The target is a bacterial 2OG-Fe(II) oxygenase.

Target sequence: MTECEEACAQGEFRKAGVGRGRALEVREEIRSDQVLWLEPGTGSTEQLAYLAQLEVLRLALNQRFFLGLFDFEGHFAIYPEGAFYKPHLDRHAGTSERTITVILYLNPDWQPGDGGELKLWTTSGEKSGAFELIEPRLGTMVCFLAGEFWHEVLPAHKTRMSITGWFRAR

Starting minibinder sequence: MKKKLKPYTAEDADKTPSGRAYDEVVEELRKNGIPPSLDSFLVDEDDDDDDKPPYLDILILDWFAN

Modelled complex:
């Protein structure tokens, strides 16, 4: 929590891009969050503790769902007031190993009407029909198949923080 | 044919193979000193067959539960 706020205040976050490889570009009309990628071996005690917890989760998921997850990649994400991310899938040609999206929300005292909901369409492969709206409340963790479920972040009406990442499989 | 999901709460986890698998994941995390709880999950609305293997679709946890 506090480390994310401090890093943002120090200008360590970068605007998030869309696209892949050398075609990666910042398109604020599509997404307007800022990110700070978690680096193996250089994280704070809190980051390393979370990554260790995710390692236990990864192994448990592999065992119970017969998955081949081999690591985690992720970042802090900050959505300033008004920020959003239009409908997308997390797995595409440039990120084909992303198997499970894992999002931990970090916002205490988030209230109805504050916006910033995760809108997660629940029909595989469709960005229409039934959906869940998930408020980004402190401690809520959402996991879903990265290549199957379209989702968006609705405009946040105050600063919205999360750790977003992916368990990867070949 | 597109897969449509049905939501379940933690109270109903034992009613599907996936829900039971999620309970086992949470228990493994707790044995390792991580105290999450299962909040809810979504699985195929037509999948009530106990003979099918568990499948991960959408899972929601309370990561800081105690």
């Amino acid at each position: 929590m506090t480390e994310c706020e401090e890093a943002c205040a120090q200008g360590e976050f970068r605007k998030a891009g869309v696209g892949r490889g050398r075609a990666l570009e910042v398109r604020e009309e599509i997404r307007s969050d800022q990110v700070l990628w978690l680096e193996p071996g250089t994280g704070s005690t809190e980051q390393l503790a979370y990554l260790a917890q995710l390692e236990v989760l990864r192994l448990a998921l592999n065992q119970r769902f017969f998955l081949g997850l081999f690591d985690f990649e992720g970042h802090f994400a900050i959505y300033p007031e008004g920020a959003f991310y239009k409908p997308h899938l997390d797995r595409h040609a440039g990120t084909s190993e992303r198997t499970i999206t894992v999002i931990l929300y970090l916002n205490p005292d988030w209230q109805p009407g504050d916006g910033g909901e995760l809108k997660l369409w629940t029909t595989s492969g469709e960005k229409s029909g039934a959906f869940e709206l998930i408020e980004p409340r402190l401690g809520t963790m959402v996991c879903f198949l990265a290549g199957e479920f379209w989702h968006e972040v609705l405009p946040a009406h105050k600063t919205r923080m999360s750790i977003t990442g992916w368990f990867r499989a070949r | 044919m597109k897969k449509k999901l049905k939501p379940y709460t933690a109270e109903d986890a034992d009613k599907t193979p996936s829900g039971r698998a999620y309970d086992e994941v949470v228990e493994e995390l707790r044995k390792n000193g991580i105290p999450p709880s299962l909040d809810s999950f979504l699985v195929d609305e037509d999948d009530d067959d106990d003979d099918k293997p568990p499948y991960l679709d959408i899972l929601i946890l309370d990561w800081f539960a105690n």

Every structure and binding outcome here is a computed prediction rather than a measurement.

## Candidate 1

Binder loop residue K2 forms a salt bridge with target E126. Is K2M a favourable substitution for binding?

Result: No, it is predicted to be unfavourable, and the starting sequence remains the working design. M2 finds no lasting partner. Despite a few gains elsewhere, binder K3 loses its backbone hydrogen bond to target S124, and binder L5 leaves target T122 and F149. The charge pair probably helps tether this whole loop.

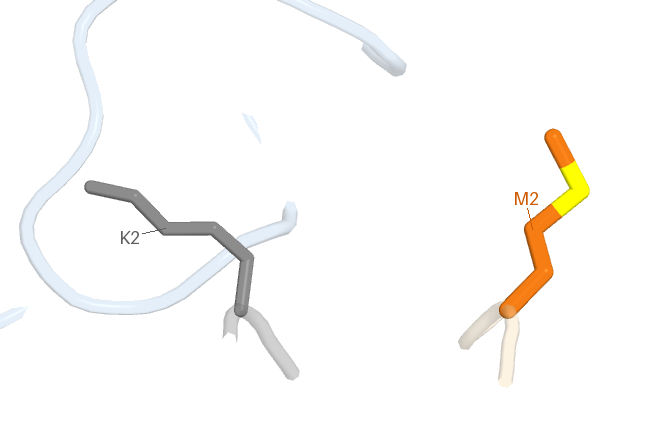
K2M, with the old binder overlaid on the new pose, the old side chain gray and the new one orange; target residues, blue in close-ups, are too distant to appear here. Only one of the repeated predictions is pictured each time, with dashes for its possible hydrogen bonds; the text goes by what most predictions agree on, which may be fewer bonds.

## Candidate 2

A21, in the binder's helix, rests against target F65. True or false: the A21S variant binds less tightly than the working design.

Result: True, it is predicted to bind far less tightly and is discarded. No reliable bound arrangement emerges. A hydroxyl may be costly to bury against an aromatic ring where a plain methyl fits.

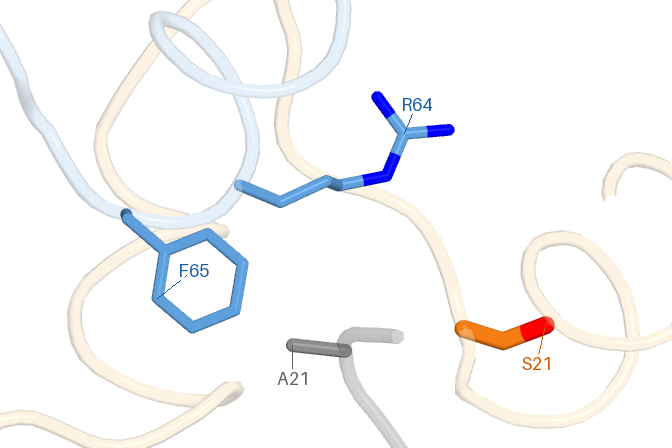
A21S, overlaid on the earlier design's pose, with target R64 and F65.

## Candidate 3

Binder Y8, in the first strand, and P17, in the helix, have no stable target contacts, while loop residue Y55 lies against target L145. If the Y8R/P17K/Y55S variant were made, would it lose grip on the target?

Result: No, its modelled grip tightens, and it becomes the working design. R8 and K17 stay off the target, and S55 only grazes target F65. New hydrogen bonds link the backbones of binder K3 and L5 to target S124 and T122, respectively. The benefit may be indirect, and no single substitution can be credited.

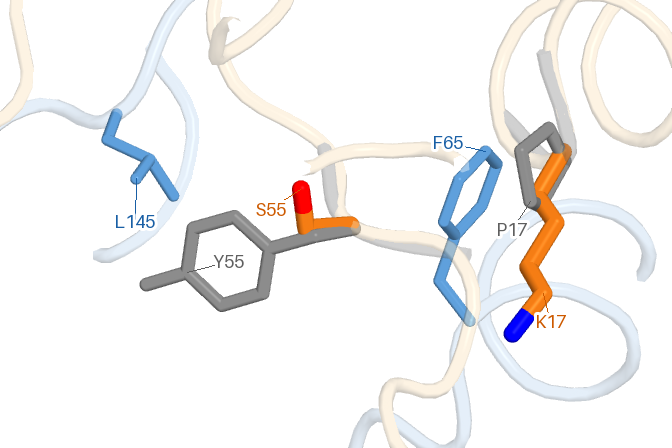
Y55S and P17K, with target F65 and L145.

## Candidate 4

Binder helix residue E24 forms a salt bridge with target R64. L42, in the binder's second strand, touches target T122 and E132, and loop residue L56 meets target L61, F65 and I100. Does E24D/L42H/L56F leave binding increased, decreased or unchanged?

Result: Predicted binding is about unchanged, and the working design stays. D24 touches R64 without the salt bridge, H42 adds a hydrogen bond to E132, and F56 also reaches target C143, F144 and L145. Binder K3 and L5 lose their recently gained hydrogen bonds, so gains and losses may cancel.

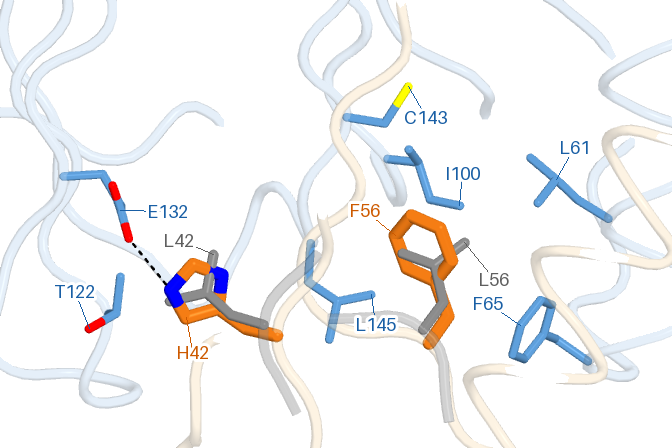
L56F and L42H, with target L61, F65, I100, T122, E132, C143 and L145.

## Candidate 5

Binder A21 touches target F65. In the binder's third strand, I60 sits against target I134 and D62 skims target G139. What is the expected binding outcome of A21V/I60Y/D62Q?

Result: Probably greatly diminished binding, so the set is dropped. The complex cannot be modelled with confidence. Larger side chains at positions 21 and 60 could crowd the interface, although this candidate cannot separate the three effects.

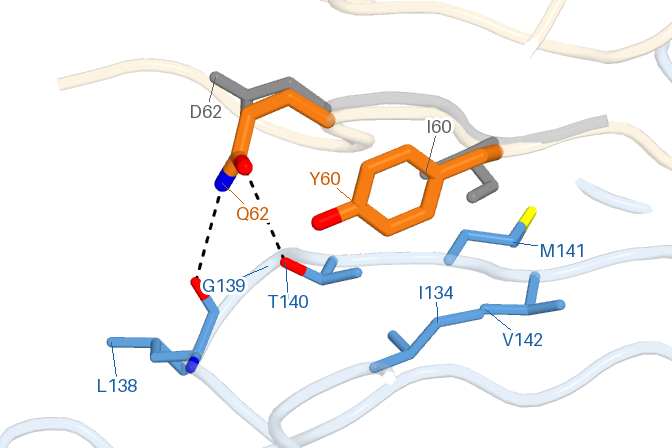
I60Y and D62Q, with target I134 and L138 through V142.

## Candidate 6

Binder K2 and E24 pair with target E126 and R64, respectively, and binder L56 nestles among target L61, F65 and I100. How does the K2V/E24R/L56I variant bind compared with the working design?

Result: It is predicted to bind much more weakly and is set aside. Its placement on the target is uncertain. Removing both charge pairs, putting a positive charge near R64 and changing the branching at position 56 could each contribute.

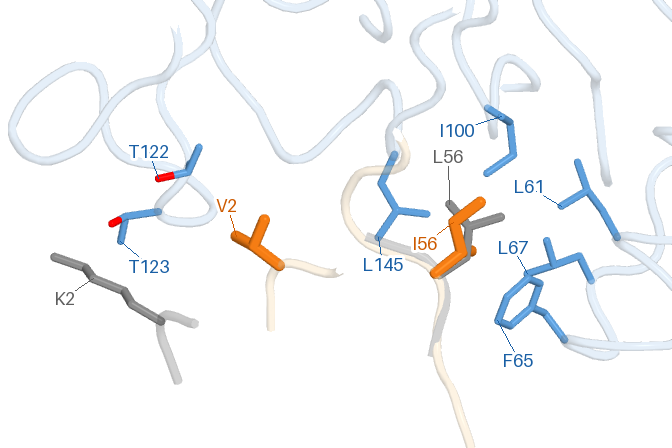
L56I and K2V, with target L61, F65, L67, I100, T122, T123 and L145.

## Candidate 7

Binder E24 pairs with target R64, and binder L56 occupies the hydrophobic patch around target L61. Its loop neighbour D57 touches target F149 and shares a backbone hydrogen bond with target L145. Is E24Q/L56E/D57T a favourable change?

Result: No, it is computed to be strongly unfavourable and is not kept. No convincing complex is found. Burying the charge of E56 among hydrophobic residues is a plausible cause, though it is not tested alone.

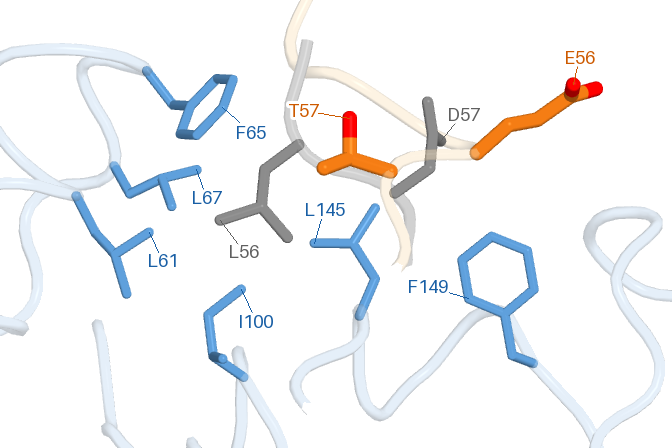
D57T and L56E, with target L61, F65, L67, I100, L145 and F149.

## Candidate 8

Binder T9, in the first strand, and S37 and S40, in the second, make no persistent target contacts. True or false: the T9K/S37N/S40R variant binds less tightly than the working design.

Result: False; it is predicted to bind more tightly, and all three substitutions are carried forward. R40 forms a salt bridge with target E132, binder I60 gains contact with target V142, and K9 and N37 remain free of the target. Arginine's reach and charge may explain the gain, but the other substitutions could share in it.

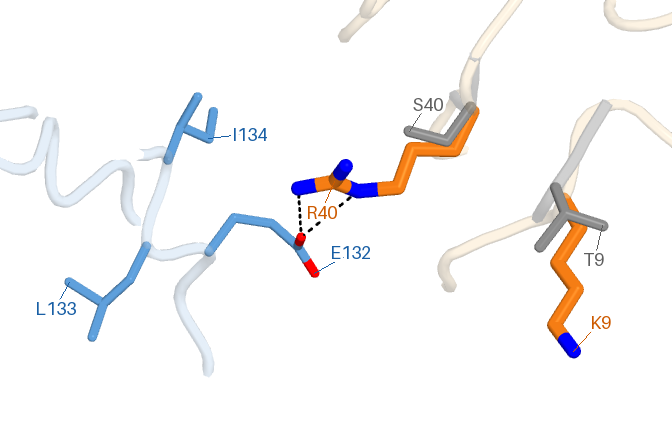
S40R and T9K, with target E132, L133 and I134.

## Candidate 9

Binder helix residue L29 presses against V56 and L57 on a target helix. Would the L29F variant lose grip on the target?

Result: Yes, its predicted grip loosens sharply, so L29 stays. There is no trustworthy bound structure to inspect. Both side chains are hydrophobic, which suggests that the ring is too bulky or rigid to fit between the helices.

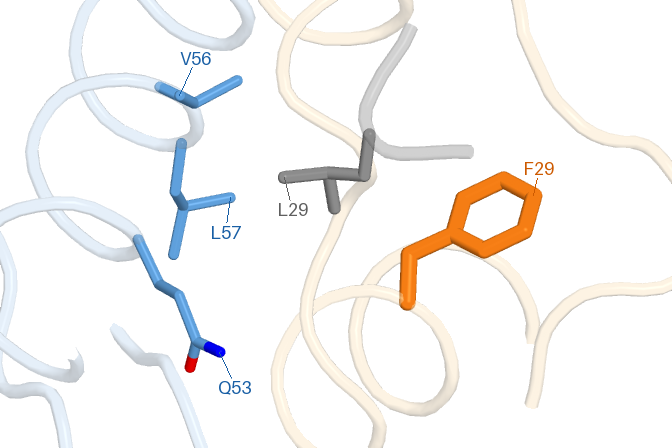
L29F, overlaid on the earlier design's pose, with target Q53, V56 and L57.

## Candidate 10

Binder L5 touches target T122 and F149 and has a backbone hydrogen bond to T122. Binder Y22 leans on target F65, and binder L42 on target T122 and E132. Is binding increased, decreased or unchanged by L5Q/Y22S/L42I?

Result: Greatly decreased in the prediction, and the set is rejected. Q5 shifts to target A130, S22 hardly reaches F65, and I42 keeps the same partners. Binder K3 and K4 lose their links to target S124 and T123. Replacing two packing side chains with polar ones probably loosens both loop and helix.

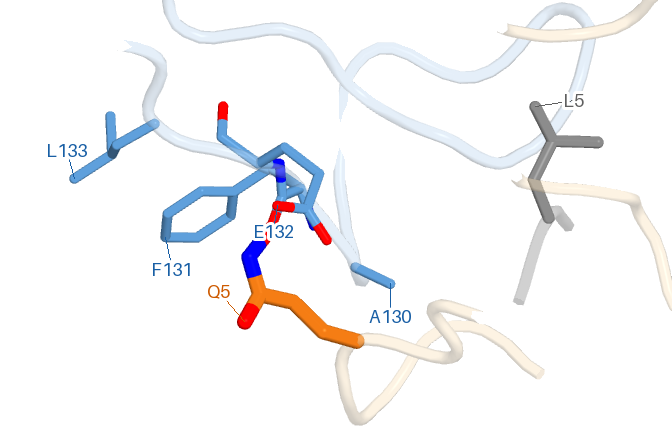
L5Q, with the old binder overlaid on the new pose, beside target A130, F131, E132 and L133.

## Candidate 11

Binder loop residue D50 has no regular partner on the target. What is the expected binding outcome of D50E?

Result: Probably about unchanged binding, and D50 is retained. E50 also stays clear of the target, so lengthening the side chain while keeping its charge seems to matter little.

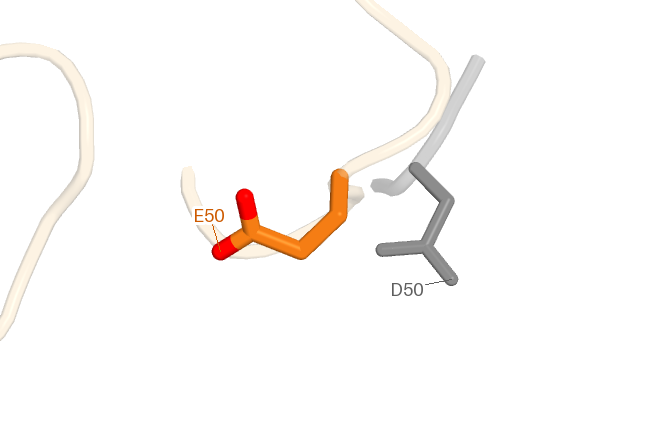
D50E, with no target residue near enough to draw.

## Candidate 12

Binder helix residue S18 only brushes target F65. How does the S18L variant bind compared with the working design?

Result: It is expected to bind more weakly and is not adopted. L18 settles against F65 and binder L56 gains target F144 and L145, but binder P54 loses target F66. Leucine may displace that loop, though the contacts do not clearly explain the decline.

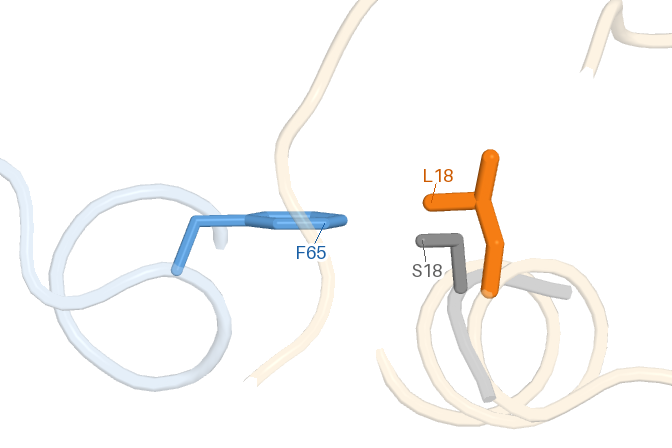
S18L, with target F65.

## Candidate 13

Binder L5 holds target T122 and F149, and binder A21 meets target F65. Further along the binder's helix, E28 touches target A60 and forms a salt bridge with target R64. Would you call L5M/A21K/E28A favourable for binding?

Result: No, the prediction is highly unfavourable, and the working design stands. K21 lies against R64 and F65, but M5 and A28 keep only faint contacts, and binder K3 and K4 lose their hold. A loosened loop and a positive charge near R64 may both count against it.

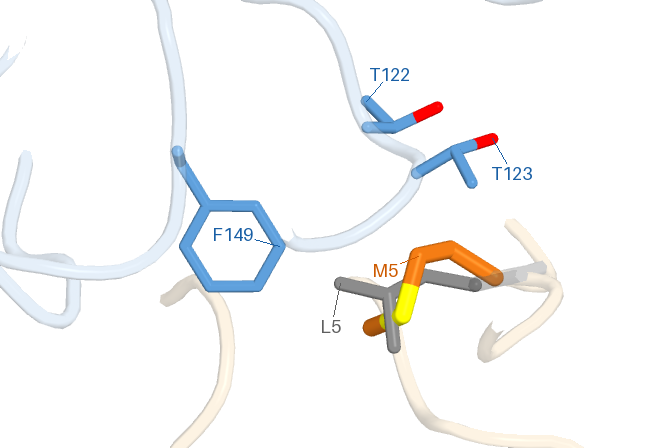
L5M, with target T122, T123 and F149.

## Candidate 14

Binder K3 hydrogen-bonds through its backbone to target S124. Binder Y22 touches target F65, and binder L42 touches target T122 and E132. True or false: the K3T/Y22W/L42Y variant binds less tightly than the working design.

Result: True, its computed binding is far weaker, and it is discarded. W22 adds contact with target L61 and Y42 hydrogen-bonds to E132, but T3 scarcely meets the target. Binder K2 loses its salt bridge and binder L5 its backbone bond. The loop's losses appear to outweigh the new aromatic contacts.

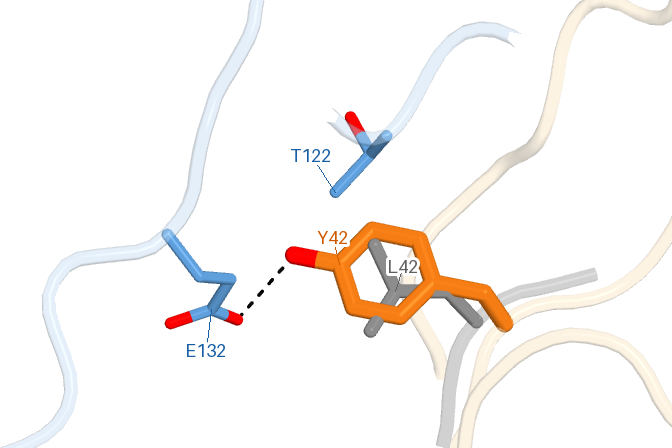
L42Y, with target T122 and E132.

## Candidate 15

Binder L5 rests on target T122 and F149, with a backbone hydrogen bond to the former. If the L5T variant were made, would it lose grip?

Result: Yes, its modelled grip loosens, so L5 remains. T5 keeps the backbone bond and the F149 contact, and adds a hydrogen bond to the backbone of T122. However, packing against T122 disappears, as does a bond from binder K3 to target S124. Leucine's particular hydrophobic shape seems to suit this site better.

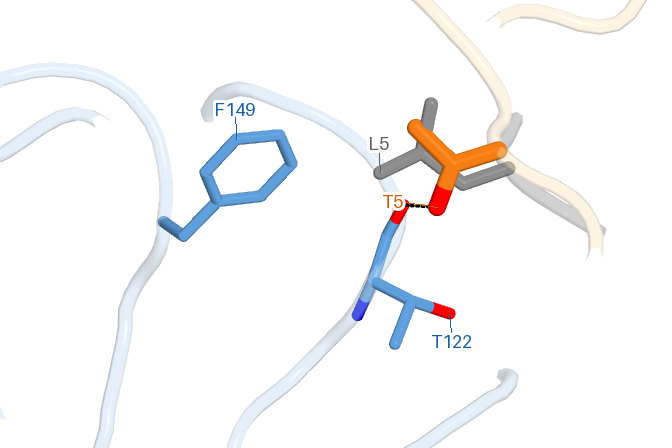
L5T, with target T122 and F149.

## Candidate 16

Binder M1 grazes target S124, to which binder K3 hydrogen-bonds. V25, in the binder's helix, fits among target A60, L61 and R64. What is the expected binding outcome of M1H/K3Y/V25Y?

Result: Probably severely diminished binding, and the set is dropped. No dependable binding position is found. Tyrosine may overfill the space around position 25, although the loop substitutions could also be responsible.

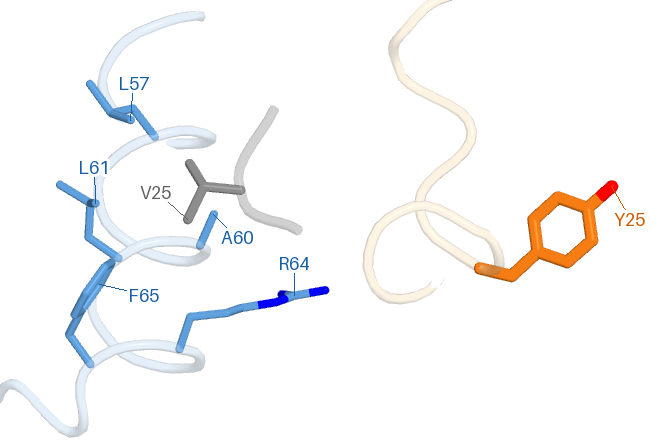
V25Y, overlaid on the earlier design's pose, with target L57, A60, L61, R64 and F65.

## Candidate 17

I60, in the binder's third strand, now contacts target I134 and V142. How does the variant carrying I60Y alone bind compared with the working design?

Result: It is predicted to bind far more weakly, so I60 is kept. The bound structure is unreliable, but a large ring might disrupt the backbone pairing on either side. This substitution could be enough to explain candidate 5, without showing that A21V and D62Q are harmless.

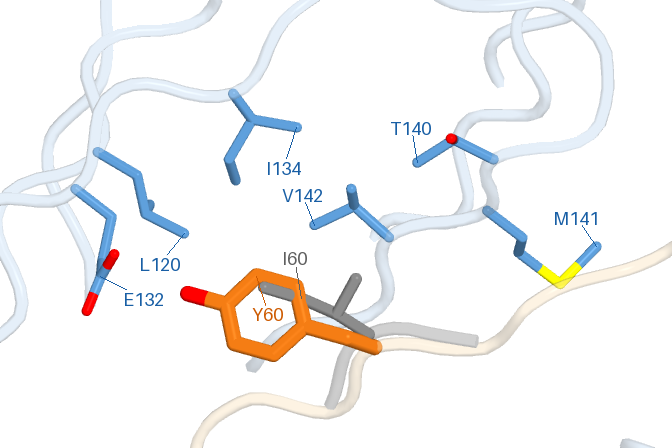
I60Y, with target L120, E132, I134, T140, M141 and V142.

## Candidate 18

Binder K3, D57 and third-strand L61 form backbone hydrogen bonds with target S124, L145 and M141, respectively. D57 also touches target F149, and binder L61 lies against M141. Is K3T/D57I/L61K likely to leave binding increased, decreased or unchanged?

Result: Predicted binding is greatly decreased, and the set is rejected. The binder cannot be placed with any certainty. Lysine beside hydrophobic M141 may unsettle the strand pairing, but the individual effects are unresolved.

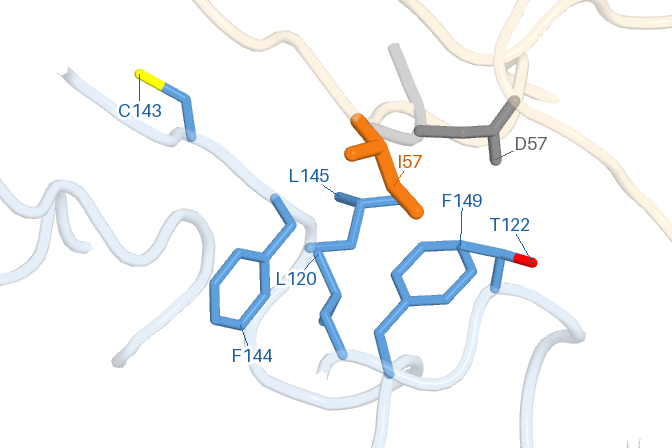
D57I, with target L120, T122, C143, F144, L145 and F149.

## Candidate 19

Binder P36, in the loop before the second strand, makes no sustained contact with the target. Is P36A a favourable change for binding?

Result: Yes, it is predicted to be favourable and joins the working design. A36 does not engage the target either, so its contacts do not explain the gain. Removing proline's constraint may let the backbone settle more easily.

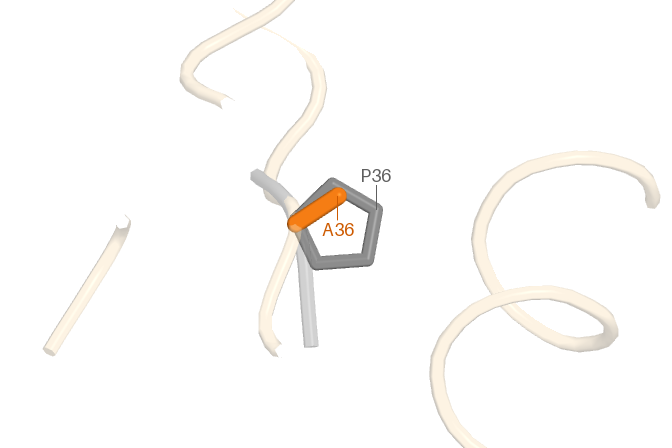
P36A, with no target residue close enough to show.

## The final design

The best design overall is candidate 19, which carries Y8R/T9K/P17K/P36A/S37N/S40R/Y55S. It is predicted to bind far better than the start, with a confidently modelled interface.

Final sequence: MKKKLKPRKAEDADKTKSGRAYDEVVEELRKNGIPANLDRFLVDEDDDDDDKPPSLDILILDWFAN

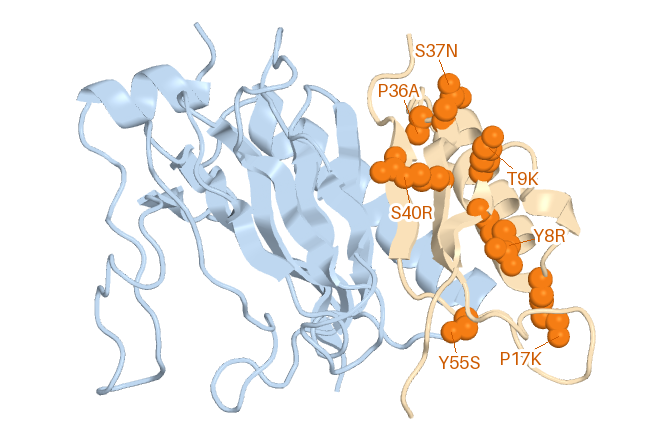
The whole final complex, with the target pale blue, the binder pale orange and side chains that differ from the start as orange spheres.

## What this target wants

The predictions favour a binder whose backbone, at D57, L59, L61 and W63, pairs with target L145, C143, M141 and G139. Hydrophobic side chains at binder positions 56, 58 to 61, 63 and 64 surround this pairing. Position 60 prefers isoleucine to tyrosine, while position 56 tolerates phenylalanine in one combination.

Against the target's helical face from V56 to F65, the favoured binder offers small, nonpolar A21, aliphatic V25 and L29, and aromatic Y22, with acidic E24 beside target R64. Its N-terminal loop does best with positive K2 at target E126, the backbone of K3 at target S124, and leucine at position 5 against target T122 and F149.

The predicted gains come from the margins and from residues outside the interface, including a set that places binder R40 beside target E132. The predictions argue against a polar residue at binder position 21, extra bulk at 18, 29 or 60, and new contacts that come at the cost of the N-terminal loop's hold.